The starting design was an antibody Fv lying across a mostly helical face of BH2626, a UPF0358 protein from Halalkalibacterium halodurans.

Target: MSAETVTGHNEKAYALLKSDAEKIRKLIEVQLENLTMPQCPLYEEVLDTQMFGLSREIDFAIRLELIDEEQGKQLLSELERKLADLHEATVRK

Starting design: VH: QVQLVQSGAEVKKPGASVKVSCKASGYTLTGGPLHWVRQAPGQGLEWMGWIIPSSGSTNYAQKVQGRVTMTADTSTSTAYMDLRSLRSDDTAVYYCARYRYLTRGFVWGQGTTVTVSS VL: DIVMTQTPLSLSVTPGQPASISCKSSQSLVKSYGNTKLYWYLQKPGQPPQLLIYEVSNRASGVPDRFSGSGSGTDFTLKISRVEAEDVGIYYCMQYNKNLLTFGQGTKVEIK

Computed backbone of the complex, before any changes:
């Protein structure tokens, strides 16, 4: 496998992971937009399942050397910050 | 909010088995790990293992490997920890716990006291 | 596997004086993708353990501001700025990386 082919797979892997992270971010934003509605406990289970799944995908990509640990940390940290914003918003109510 | 509700206290004789249940209140157990942790009287906290309820995948602490079986029934949102060949040093409070991403912390069951005595 | 080591294992404190508990991991906790999953629990006599600090430095709901957590990498510290009688108990650090929960041995805090 050429160096350029390996570089292309790394970029594609990161883009796919970022796309998956973006889907989770949108789920968080929907909940933020609907804070006046009753909290749906299944929404938390969906978030937990999606976050766990993404963490496993990131771990796999790092073990294959498709992304580095800092890229993985950045993806999760950004989502965990958004989750903290959601938690704070729900606690305020 | 998810609550984890465990089965009641058990008194067992050495050599018997105990099966502790942990039910997620009002929700289906998901793909994230559910952990079991115990604490013997006057002792520290000891991790026993986890199960991923959706797949049935498990990982057991070496100290209990071979004597423990963790299972889950996603249709009833209930996980089980079965500990066999009980010894007096298995006397402990047994907890189930799971990580919650929203709160960045664990939800713990209330604990189940298991007493193993002659 | 990650081993968590607490020092000291026992601490006798004059009321109103500060206390400090160290927790050291055998491996860097930075490899946990996302925030560092390092926790402190207090187990008061006759009670189950209760969360004190989550993710290194965040106080759980209802925890007084005399408790603070800090650290990074392998070295973490819990500080109590002024120990009160109600703070007596056993303090545990716990880490959650790669789906493994591991606990320190506990630090017993007493009033002398």
């Amino acid at each position: 496998m050429s160096a350029e082919t390996v570089t292309g797979h790394n970029e594609k892997a990161y883009a796919l992971l970022k796309s998956d992270a973006e889907k989770i971010r949108k789920l968080i934003e929907v909940q933020l937009e609907n804070l006046t509605m009753p909290q749906c406990p299944l929404y938390e289970e969906v978030l937990d399942t999606q976050m766990f799944g993404l963490s496993r995908e990131i771990d796999f990509a790092i073990r294959l050397e498709l992304i580095d640990e800092e890229q993985g940390k950045q993806l999760l940290s950004e989502l965990e910050r958004k989750l903290a914003d959601l938690h704070e918003a729900t606690v305020r109510k | 909010q998810v609550q984890l509700v465990q089965s009641g206290a058990e008194v067992k004789k050495p050599g018997a088995s105990v099966k502790v249940s942990c039910k997620a209140s009002g929700y289906t157990l998901t793909g994230g790990p559910l952990h079991w942790v115990r604490q013997a009287p006057g002792q520290g906290l000891e991790w026993m293992g986890w199960i991923i309820p959706s797949s049935g995948s498990t990982n057991y602490a070496q100290k209990v490997q071979g004597r423990v079986t963790m299972t889950a029934d996603t249709s009833t949102s209930t996980a089980y920890m079965d500990l066999r060949s009980l010894r007096s040093d298995d006397t402990a409070v047994y907890y189930c716990a799971r990580y919650r991403y929203l709160t960045r912390g664990f939800v713990w069951g209330q604990g189940t006291t298991v007493t193993v005595s002659s | 596997d990650i081993v968590m080591t607490q020092t000291p294992l026992s601490l006798s404190v004059t009321p109103g004086q500060p206390a400090s508990i160290s927790c050291k991991s055998s491996q860097s906790l930075v490899k946990s993708y996302g925030n560092t999953k390092l926790y402190w629990y207090l187990q008061k006599p006759g009670q189950p353990p209760q969360l004190l600090i989550y993710e290194v430095s965040n106080r759980a709901s209802g925890v007084p501001d005399r408790f603070s957590g800090s650290g990074s990498g392998t070295d973490f510290t819990l500080k109590i700025s002024r120990v009160e009688a109600e703070d007596v108990g056993i303090y545990y650090c716990m880490q959650y990386n790669k789906n493994l929960l591991t606990f320190g041995q506990g630090t017993k805090v007493e009033i002398k």

Every structure here was computed, and every verdict on binding came from a predicted interface score, not a measurement. Numbering is sequential along each chain; binder residues are marked VH or VL, and unmarked residues are the target's.

VH Arg98 and VH Arg100 of CDR-H3 faced an acidic patch of Glu44, Glu45 and Asp48. VH Tyr101 lay against Asp48, Met51 and Phe52, while VH Leu102 reached Glu44, Leu86 and His87. In CDR-L1, VL Tyr33 covered a surface including Ile62 and Leu76.

## Step 1: VH 30, 98 and 101

Changing VH threonine 30 to asparagine, arginine 98 to isoleucine and tyrosine 101 to phenylalanine lowered predicted affinity. The salt bridges from VH 98 to Glu45 and Asp48 disappeared, and the Fv repositioned, with VH Asn30 hydrogen bonding to Lys73 and Ser77. The lost charge was a plausible cause, though it was not isolated.

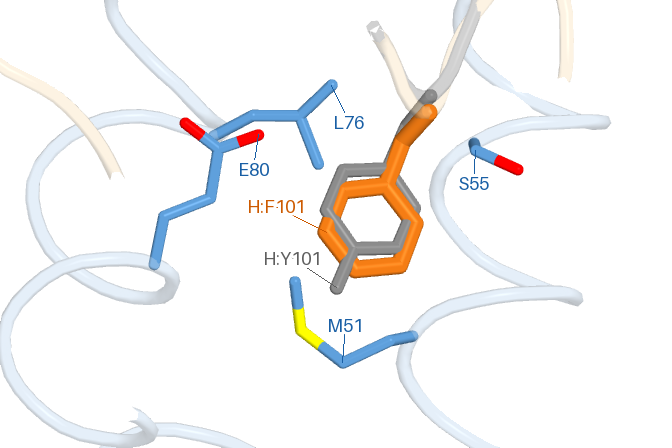
VH tyrosine 101 (gray) to phenylalanine (orange), with target Met51, Ser55, Leu76 and Glu80 (blue) and the old binder overlaid on the new pose. These views use one predicted model apiece and draw its polar contacts as dashes; the text goes by what most predictions agree on, which may be fewer bonds.

## Step 2: VH 100 and VL 34

VH arginine 100 to histidine, with VL glycine 34 to tyrosine, was far inferior by the score. The Fv could not be placed reliably. Histidine, shorter and mostly neutral, probably could not replace the arginine's salt bridges to the acidic patch.

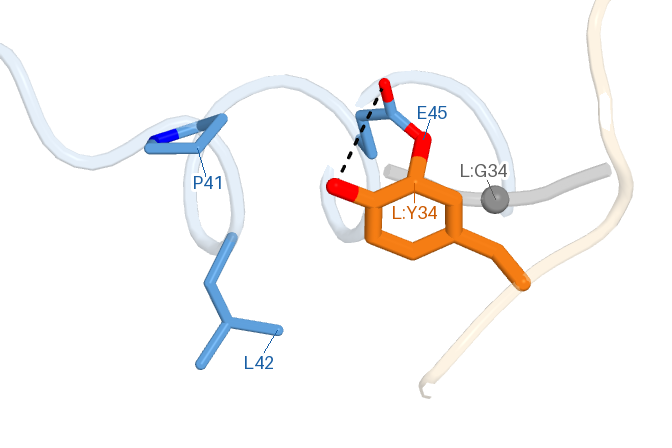
VL glycine 34 to tyrosine with Pro41, Leu42 and Glu45, the old binder overlaid on the new pose.

## Step 3: VH 100 and VL 37

Predicted affinity was far lower with VH arginine 100 to asparagine and VL lysine 37 to tyrosine. Again no dependable pose emerged. The lysine had only grazed Glu80, so losing the arginine's salt bridges seemed the likelier cause.

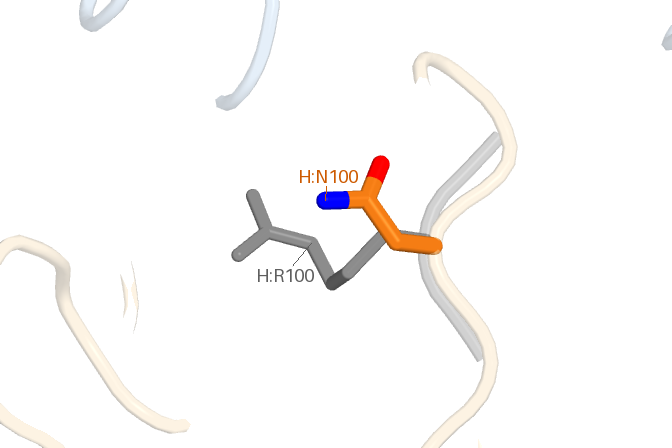
VH arginine 100 to asparagine, the old binder overlaid on the new pose, with no target residue near enough to draw.

## Step 4: VH 30 and 33

VH threonine 30 to lysine and proline 33 to methionine together proved inferior by the score. VH Lys30 made a backbone hydrogen bond with Glu45, and VH Met33 kept the proline's contact with Phe52. However, VH Arg100 lost its Glu45 salt bridge, so the gains in CDR-H1 may have come at the expense of CDR-H3.

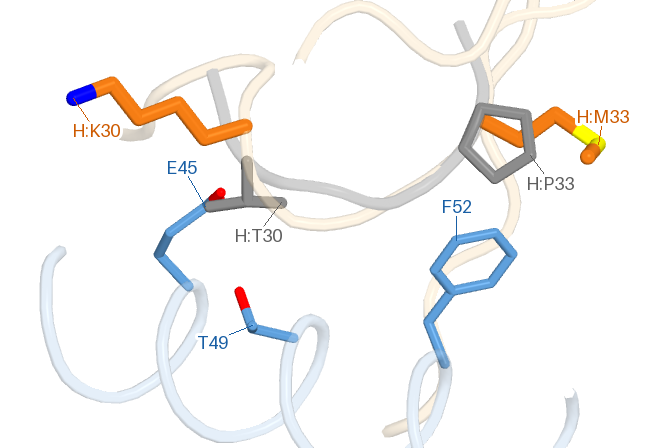
VH threonine 30 to lysine and proline 33 to methionine, with Glu45, Thr49 and Phe52.

## Step 5: VH 101 and 104

With VH tyrosine 101 to histidine and arginine 104 to isoleucine, predicted affinity was much lower. VH Ile104 settled against Ala84 and His87, and VH His101 hydrogen bonded to Asp48 but lacked the tyrosine's Phe52 contact. The salt bridges from VH Arg98 to Asp48 and VH Arg100 to Glu45 also broke, probably outweighing the gains.

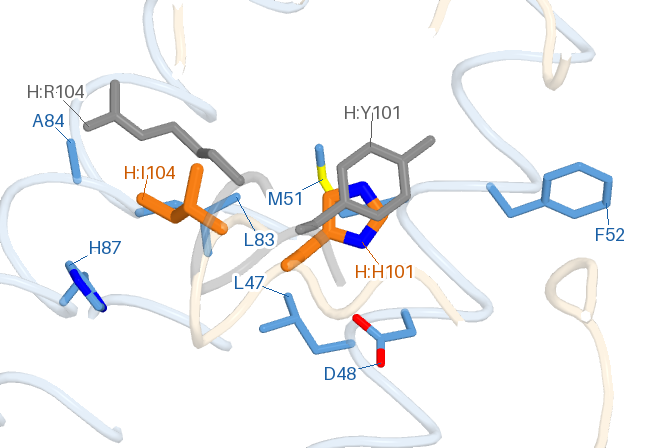
VH tyrosine 101 to histidine and arginine 104 to isoleucine, with Leu47, Asp48, Met51, Phe52, Leu83, Ala84 and His87.

## Step 6: VH 104

On its own, VH arginine 104 to tyrosine was inferior by the score. The arginine had merely brushed Ala84, whereas the tyrosine engaged Phe52 and Arg56 in a different pose. The ring may have favored a poorer overall arrangement.

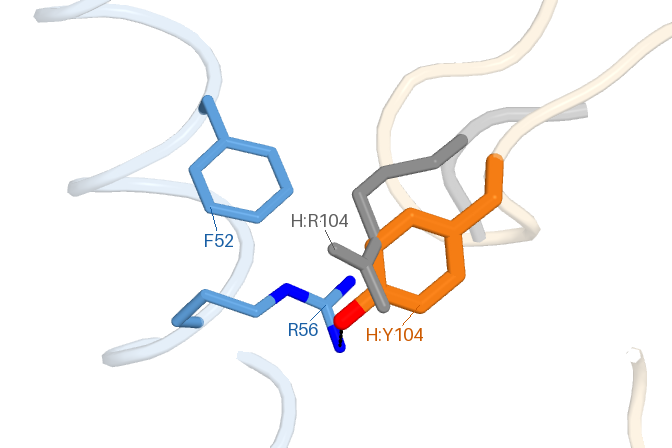
VH arginine 104 to tyrosine with Phe52 and Arg56, the old binder overlaid on the new pose.

## Step 7: VH 30

VH threonine 30 to serine gave higher predicted affinity and replaced the starting design as the baseline. Glancing contacts with Glu45 and Thr49 gave way to a backbone hydrogen bond with Thr49. Removing the methyl branch perhaps let the loop sit closer.

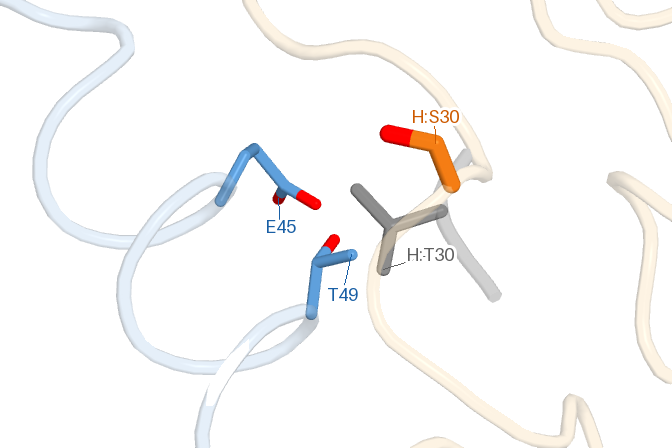
VH threonine 30 to serine, with Glu45 and Thr49.

## Step 8: VH 28

VH threonine 28 to isoleucine left predicted affinity about the same and was not kept. The larger side chain made fuller contact with Glu45, but VL Tyr33 lost touch with Asp59, and the effects may have cancelled.

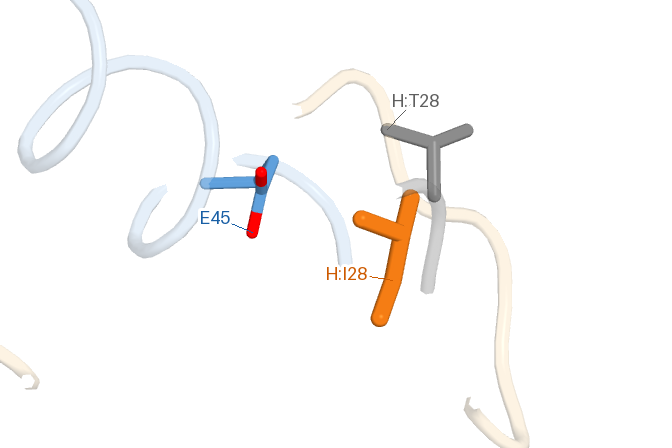
VH threonine 28 to isoleucine, beside Glu45.

## Step 9: VH 98, 100 and 102

Combining VH arginine 98 to lysine, arginine 100 to asparagine and leucine 102 to tyrosine made a design far inferior by the score. Its placement was too uncertain to assign contacts. The old residues had held the acidic patch, Leu86 and His87, so much of the anchoring was probably disturbed.

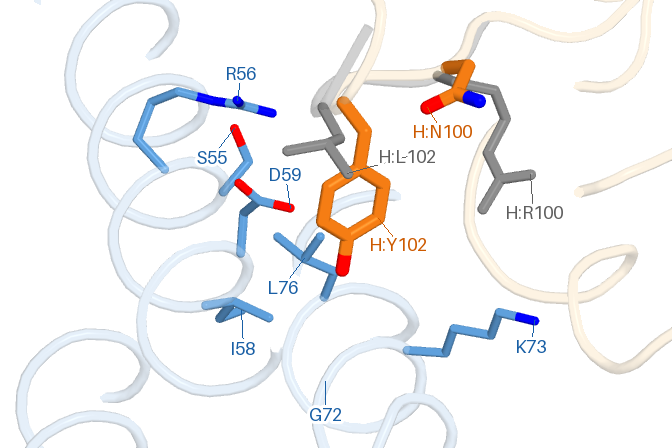
VH leucine 102 to tyrosine and arginine 100 to asparagine with Ser55, Arg56, Asp59, Lys73 and Leu76, the old binder overlaid on the new pose.

## Step 10: VH 27 and 52, VL 31

VH tyrosine 27 to leucine, VH isoleucine 52 to methionine and VL lysine 31 to tyrosine sharply lowered predicted affinity. The Fv reoriented: VH 27 left Glu45, VL Tyr31 arrived there, and VH 52 moved from Phe52 to Ala84 and His87. No single change could be blamed.

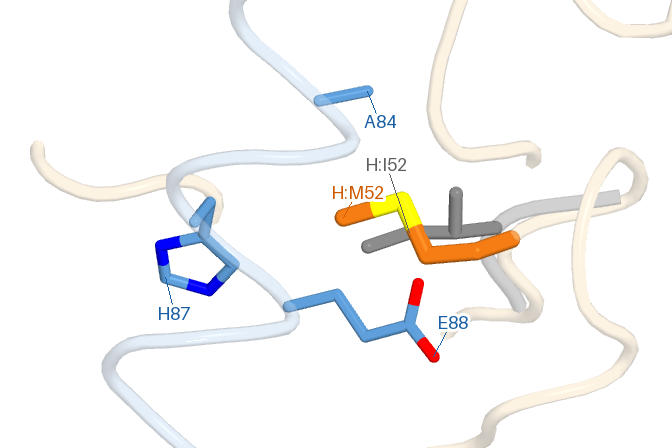
VH isoleucine 52 to methionine with Ala84, His87 and Glu88, the old binder overlaid on the new pose.

## Step 11: VL 30

VL valine 30 to aspartate was about level by the score, and the baseline stood. Neither residue made lasting contact with the target. The pose nevertheless changed, which the contacts did not explain.

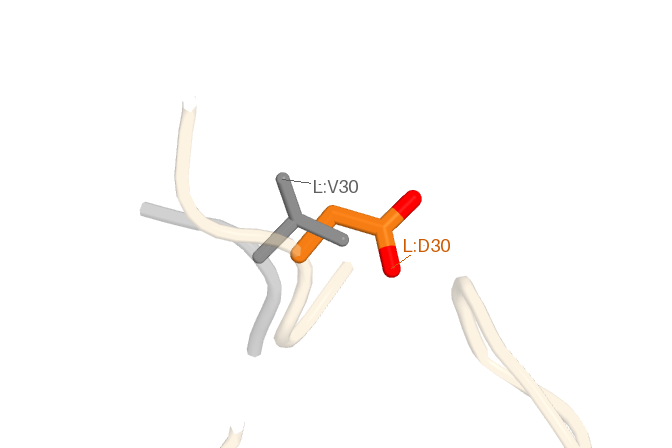
VL valine 30 to aspartate, the old binder overlaid on the new pose, with no target residue near enough to draw.

## Step 12: VH 100 and 101, VL 37

Predicted affinity fell steeply with VH arginine 100 to lysine, VH tyrosine 101 to phenylalanine and VL lysine 37 to tyrosine. Yet VH Lys100 bridged the acidic patch, VH Phe101 kept the tyrosine's contacts, and VL Tyr37 gained a hydrogen bond to Glu80. VH Arg98 did lose its Asp48 salt bridge and VL Asn35 its backbone bond to Glu80, but the contacts hardly explained so large a drop.

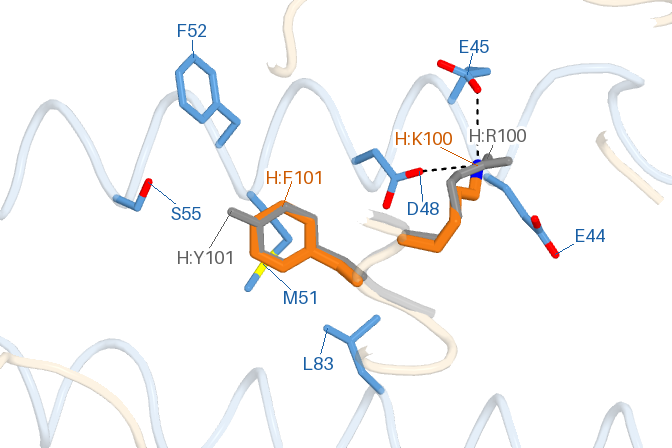
VH tyrosine 101 to phenylalanine and arginine 100 to lysine, with Glu44, Glu45, Asp48, Met51 and Phe52.

## Step 13: VH 103 and VL 35

VH threonine 103 to serine, paired with VL asparagine 35 to proline, was superior by the score and became the baseline. Both positions lost contact, VH Ser103 easing off His87 and VL Pro35 giving up the backbone bond to Glu80. The benefit may have been indirect, as VH Thr28 now hydrogen bonded to Glu45, VH Leu102 made a backbone bond with His87, and VH Arg104 rested against Ala84.

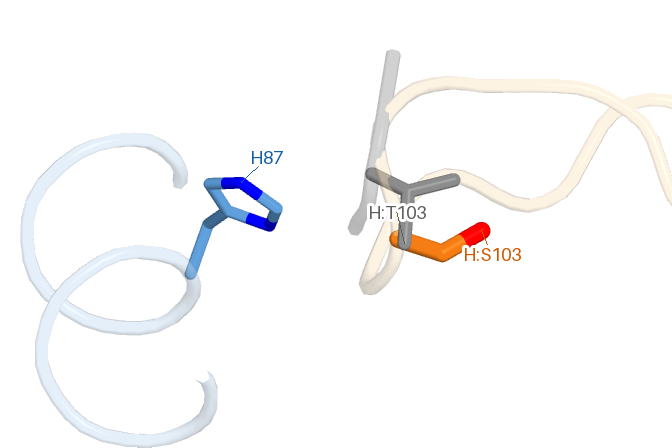
VH threonine 103 to serine, beside His87.

## Step 14: VH 32 and 103, VL 31

Predicted affinity hardly moved with VH glycine 32 to threonine, VH serine 103 to threonine and VL lysine 31 to leucine, so none was kept. VH Thr32 fitted against Asp48 and Phe52, VH Thr103 regained His87, and VL Leu31 skimmed Glu69. The previous step's indirect gains vanished, possibly offsetting the new packing.

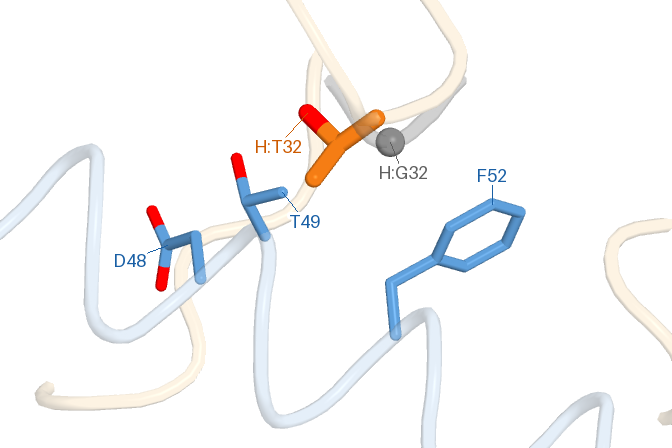
VH glycine 32 to threonine, with Asp48, Thr49 and Phe52.

## Step 15: VH 32 and 57, VL 35

VH glycine 32 to threonine, VH serine 57 to glutamate and VL proline 35 to asparagine gave slightly higher predicted affinity, and all entered the baseline. VH Thr32 again met Asp48 and Phe52. VH Glu57 formed a salt bridge with Arg56 where serine had made no stable contact, and VL Asn35 restored hydrogen bonding to Glu80. Losses elsewhere, including the bond from VH Thr28 to Glu45, may have limited the gain.

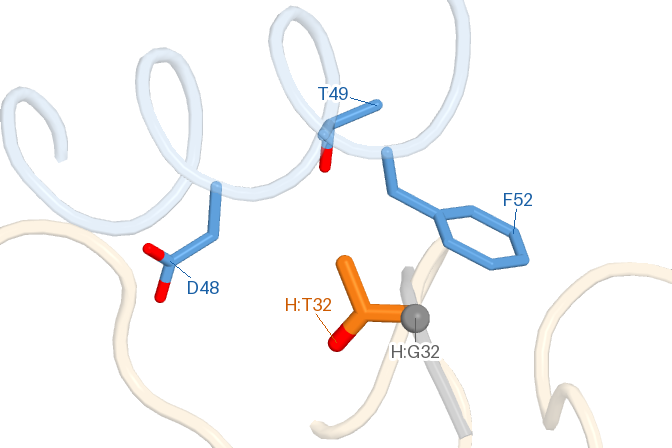
VH glycine 32 to threonine, beside Asp48, Thr49 and Phe52.

## Step 16: VH 102 and VL 98

VH leucine 102 to tyrosine with VL lysine 98 to tyrosine was inferior by the score. VH Tyr102 kept the leucine's partners and added hydrogen bonds with Asp48 and Thr90, while VL 98 stayed at the margin near Asp59. These contacts did not account for the decline.

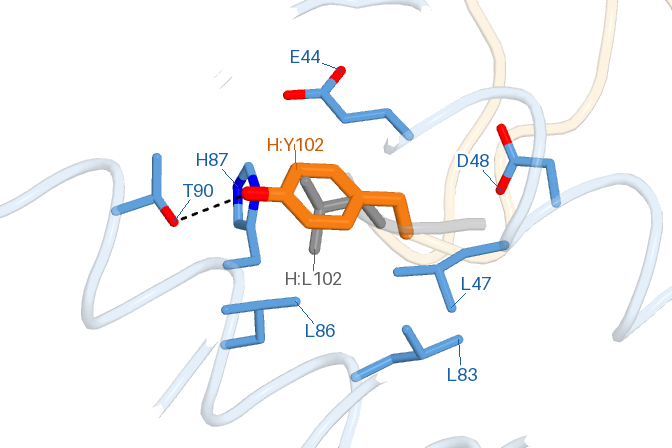
VH leucine 102 to tyrosine, with Glu44, Asp48, Leu86, His87 and Thr90.

## Step 17: VH 103, VL 30 and 35

Lower predicted affinity followed VH serine 103 to threonine, VL valine 30 to aspartate and VL asparagine 35 to proline. VH Thr103 leaned on His87, VL Asp30 stayed clear of the target, and VL Pro35 touched Glu80 without hydrogen bonding. Since proline had been tolerated earlier, it may have mattered more that VH Arg98 and VH Arg100 both lost their bridges to Glu45.

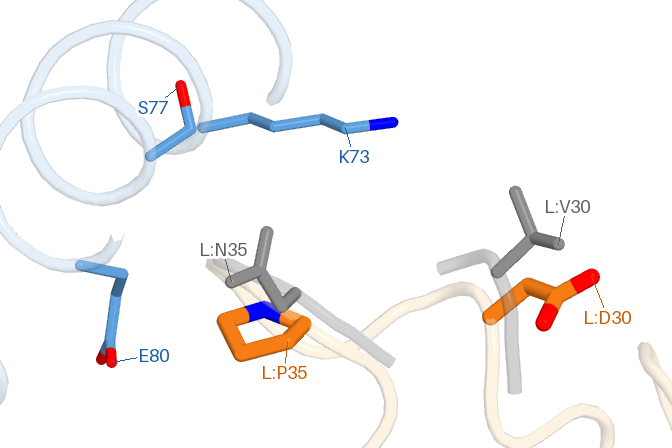
VL asparagine 35 to proline and valine 30 to aspartate, with Lys73, Ser77 and Glu80.

## Step 18: VH 30 and 98, VL 33

The variant with VH serine 30 to isoleucine, VH arginine 98 to lysine and VL tyrosine 33 to histidine was far inferior by the score. It had no trustworthy pose. The old VH residues had bonded to the acidic patch and VL Tyr33 had covered Asp59, Ile62 and Leu76, so both chains may have lost their footing.

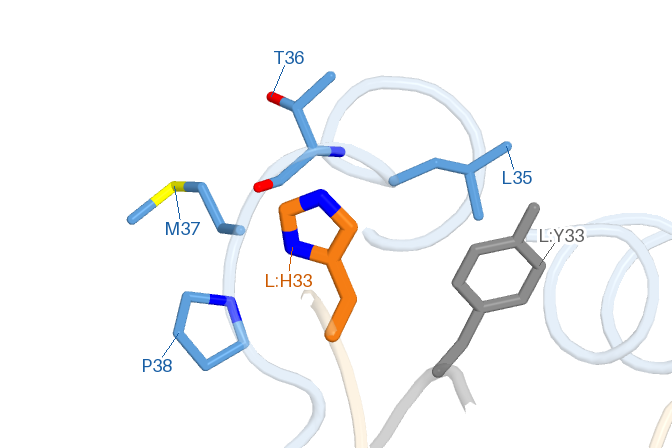
VL tyrosine 33 to histidine with Leu35, Thr36, Met37 and Pro38, the old binder overlaid on the new pose.

## Step 19: VH 101, VL 34 and 98

VH tyrosine 101 to phenylalanine, VL glycine 34 to glutamate and VL lysine 98 to asparagine left predicted affinity essentially unchanged, and the baseline stayed. VH Phe101 reproduced the tyrosine's contacts, suggesting that the ring mattered more than the hydroxyl. VL Glu34 remained peripheral, and VL Asn98 made no persistent contact.

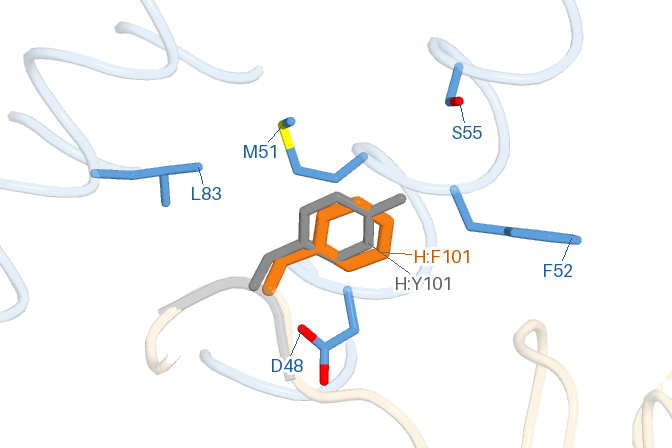
VH tyrosine 101 to phenylalanine, with Asp48, Met51, Phe52, Ser55 and Leu83.

## What the predictions favored

The best design came from step 15 and was far superior to the start by the score, with a confidently predicted interface. It carried VH threonine 30 to serine, glycine 32 to threonine, serine 57 to glutamate and threonine 103 to serine, while VL ended as it began.

Final design: VH: QVQLVQSGAEVKKPGASVKVSCKASGYTLSGTPLHWVRQAPGQGLEWMGWIIPSSGETNYAQKVQGRVTMTADTSTSTAYMDLRSLRSDDTAVYYCARYRYLSRGFVWGQGTTVTVSS VL: DIVMTQTPLSLSVTPGQPASISCKSSQSLVKSYGNTKLYWYLQKPGQPPQLLIYEVSNRASGVPDRFSGSGSGTDFTLKISRVEAEDVGIYYCMQYNKNLLTFGQGTKVEIK

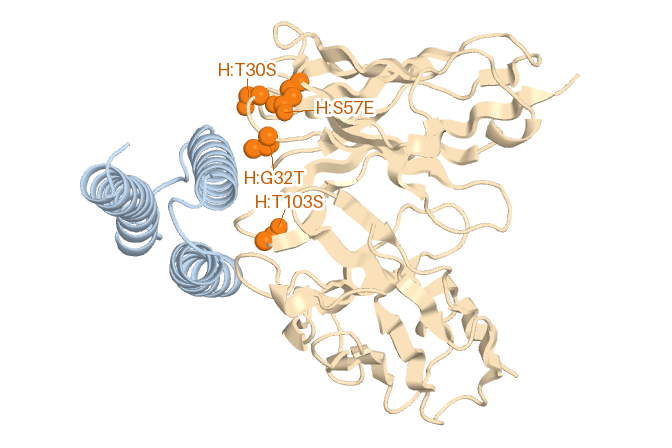
The final complex, with the target pale blue, the binder pale orange and the side chains that differ from the start as orange spheres.

Above all, the predictions favored arginines at VH 98 and 100, whose long, positive side chains could span the carboxylates of Glu44, Glu45 and Asp48. Every variant replacing either had lower predicted affinity, even with lysine, although each also carried other changes. Beside them, the target suited a tyrosine or phenylalanine ring at VH 101 over Met51 and Phe52, and an aliphatic leucine at VH 102 against Leu86 and His87.

Around that core, the favored design had small serines at VH 30 and 103, and enclosed Phe52 with VH Thr32, VH Pro33 and VH Ile52. An acid at VH 57 met Arg56, VL Tyr33 covered the nonpolar Ile62 and Leu76, and the polar VL Asn35 bonded to Glu80. Of the retained changes, only VH Ser30 was shown to raise predicted affinity on its own.

The predictions argued against tyrosine at VH 104 and, less cleanly, against histidine at VH 101 or extra bulk at VH 102. New contacts generally did not pay when they came with lost salt bridges to the acidic patch.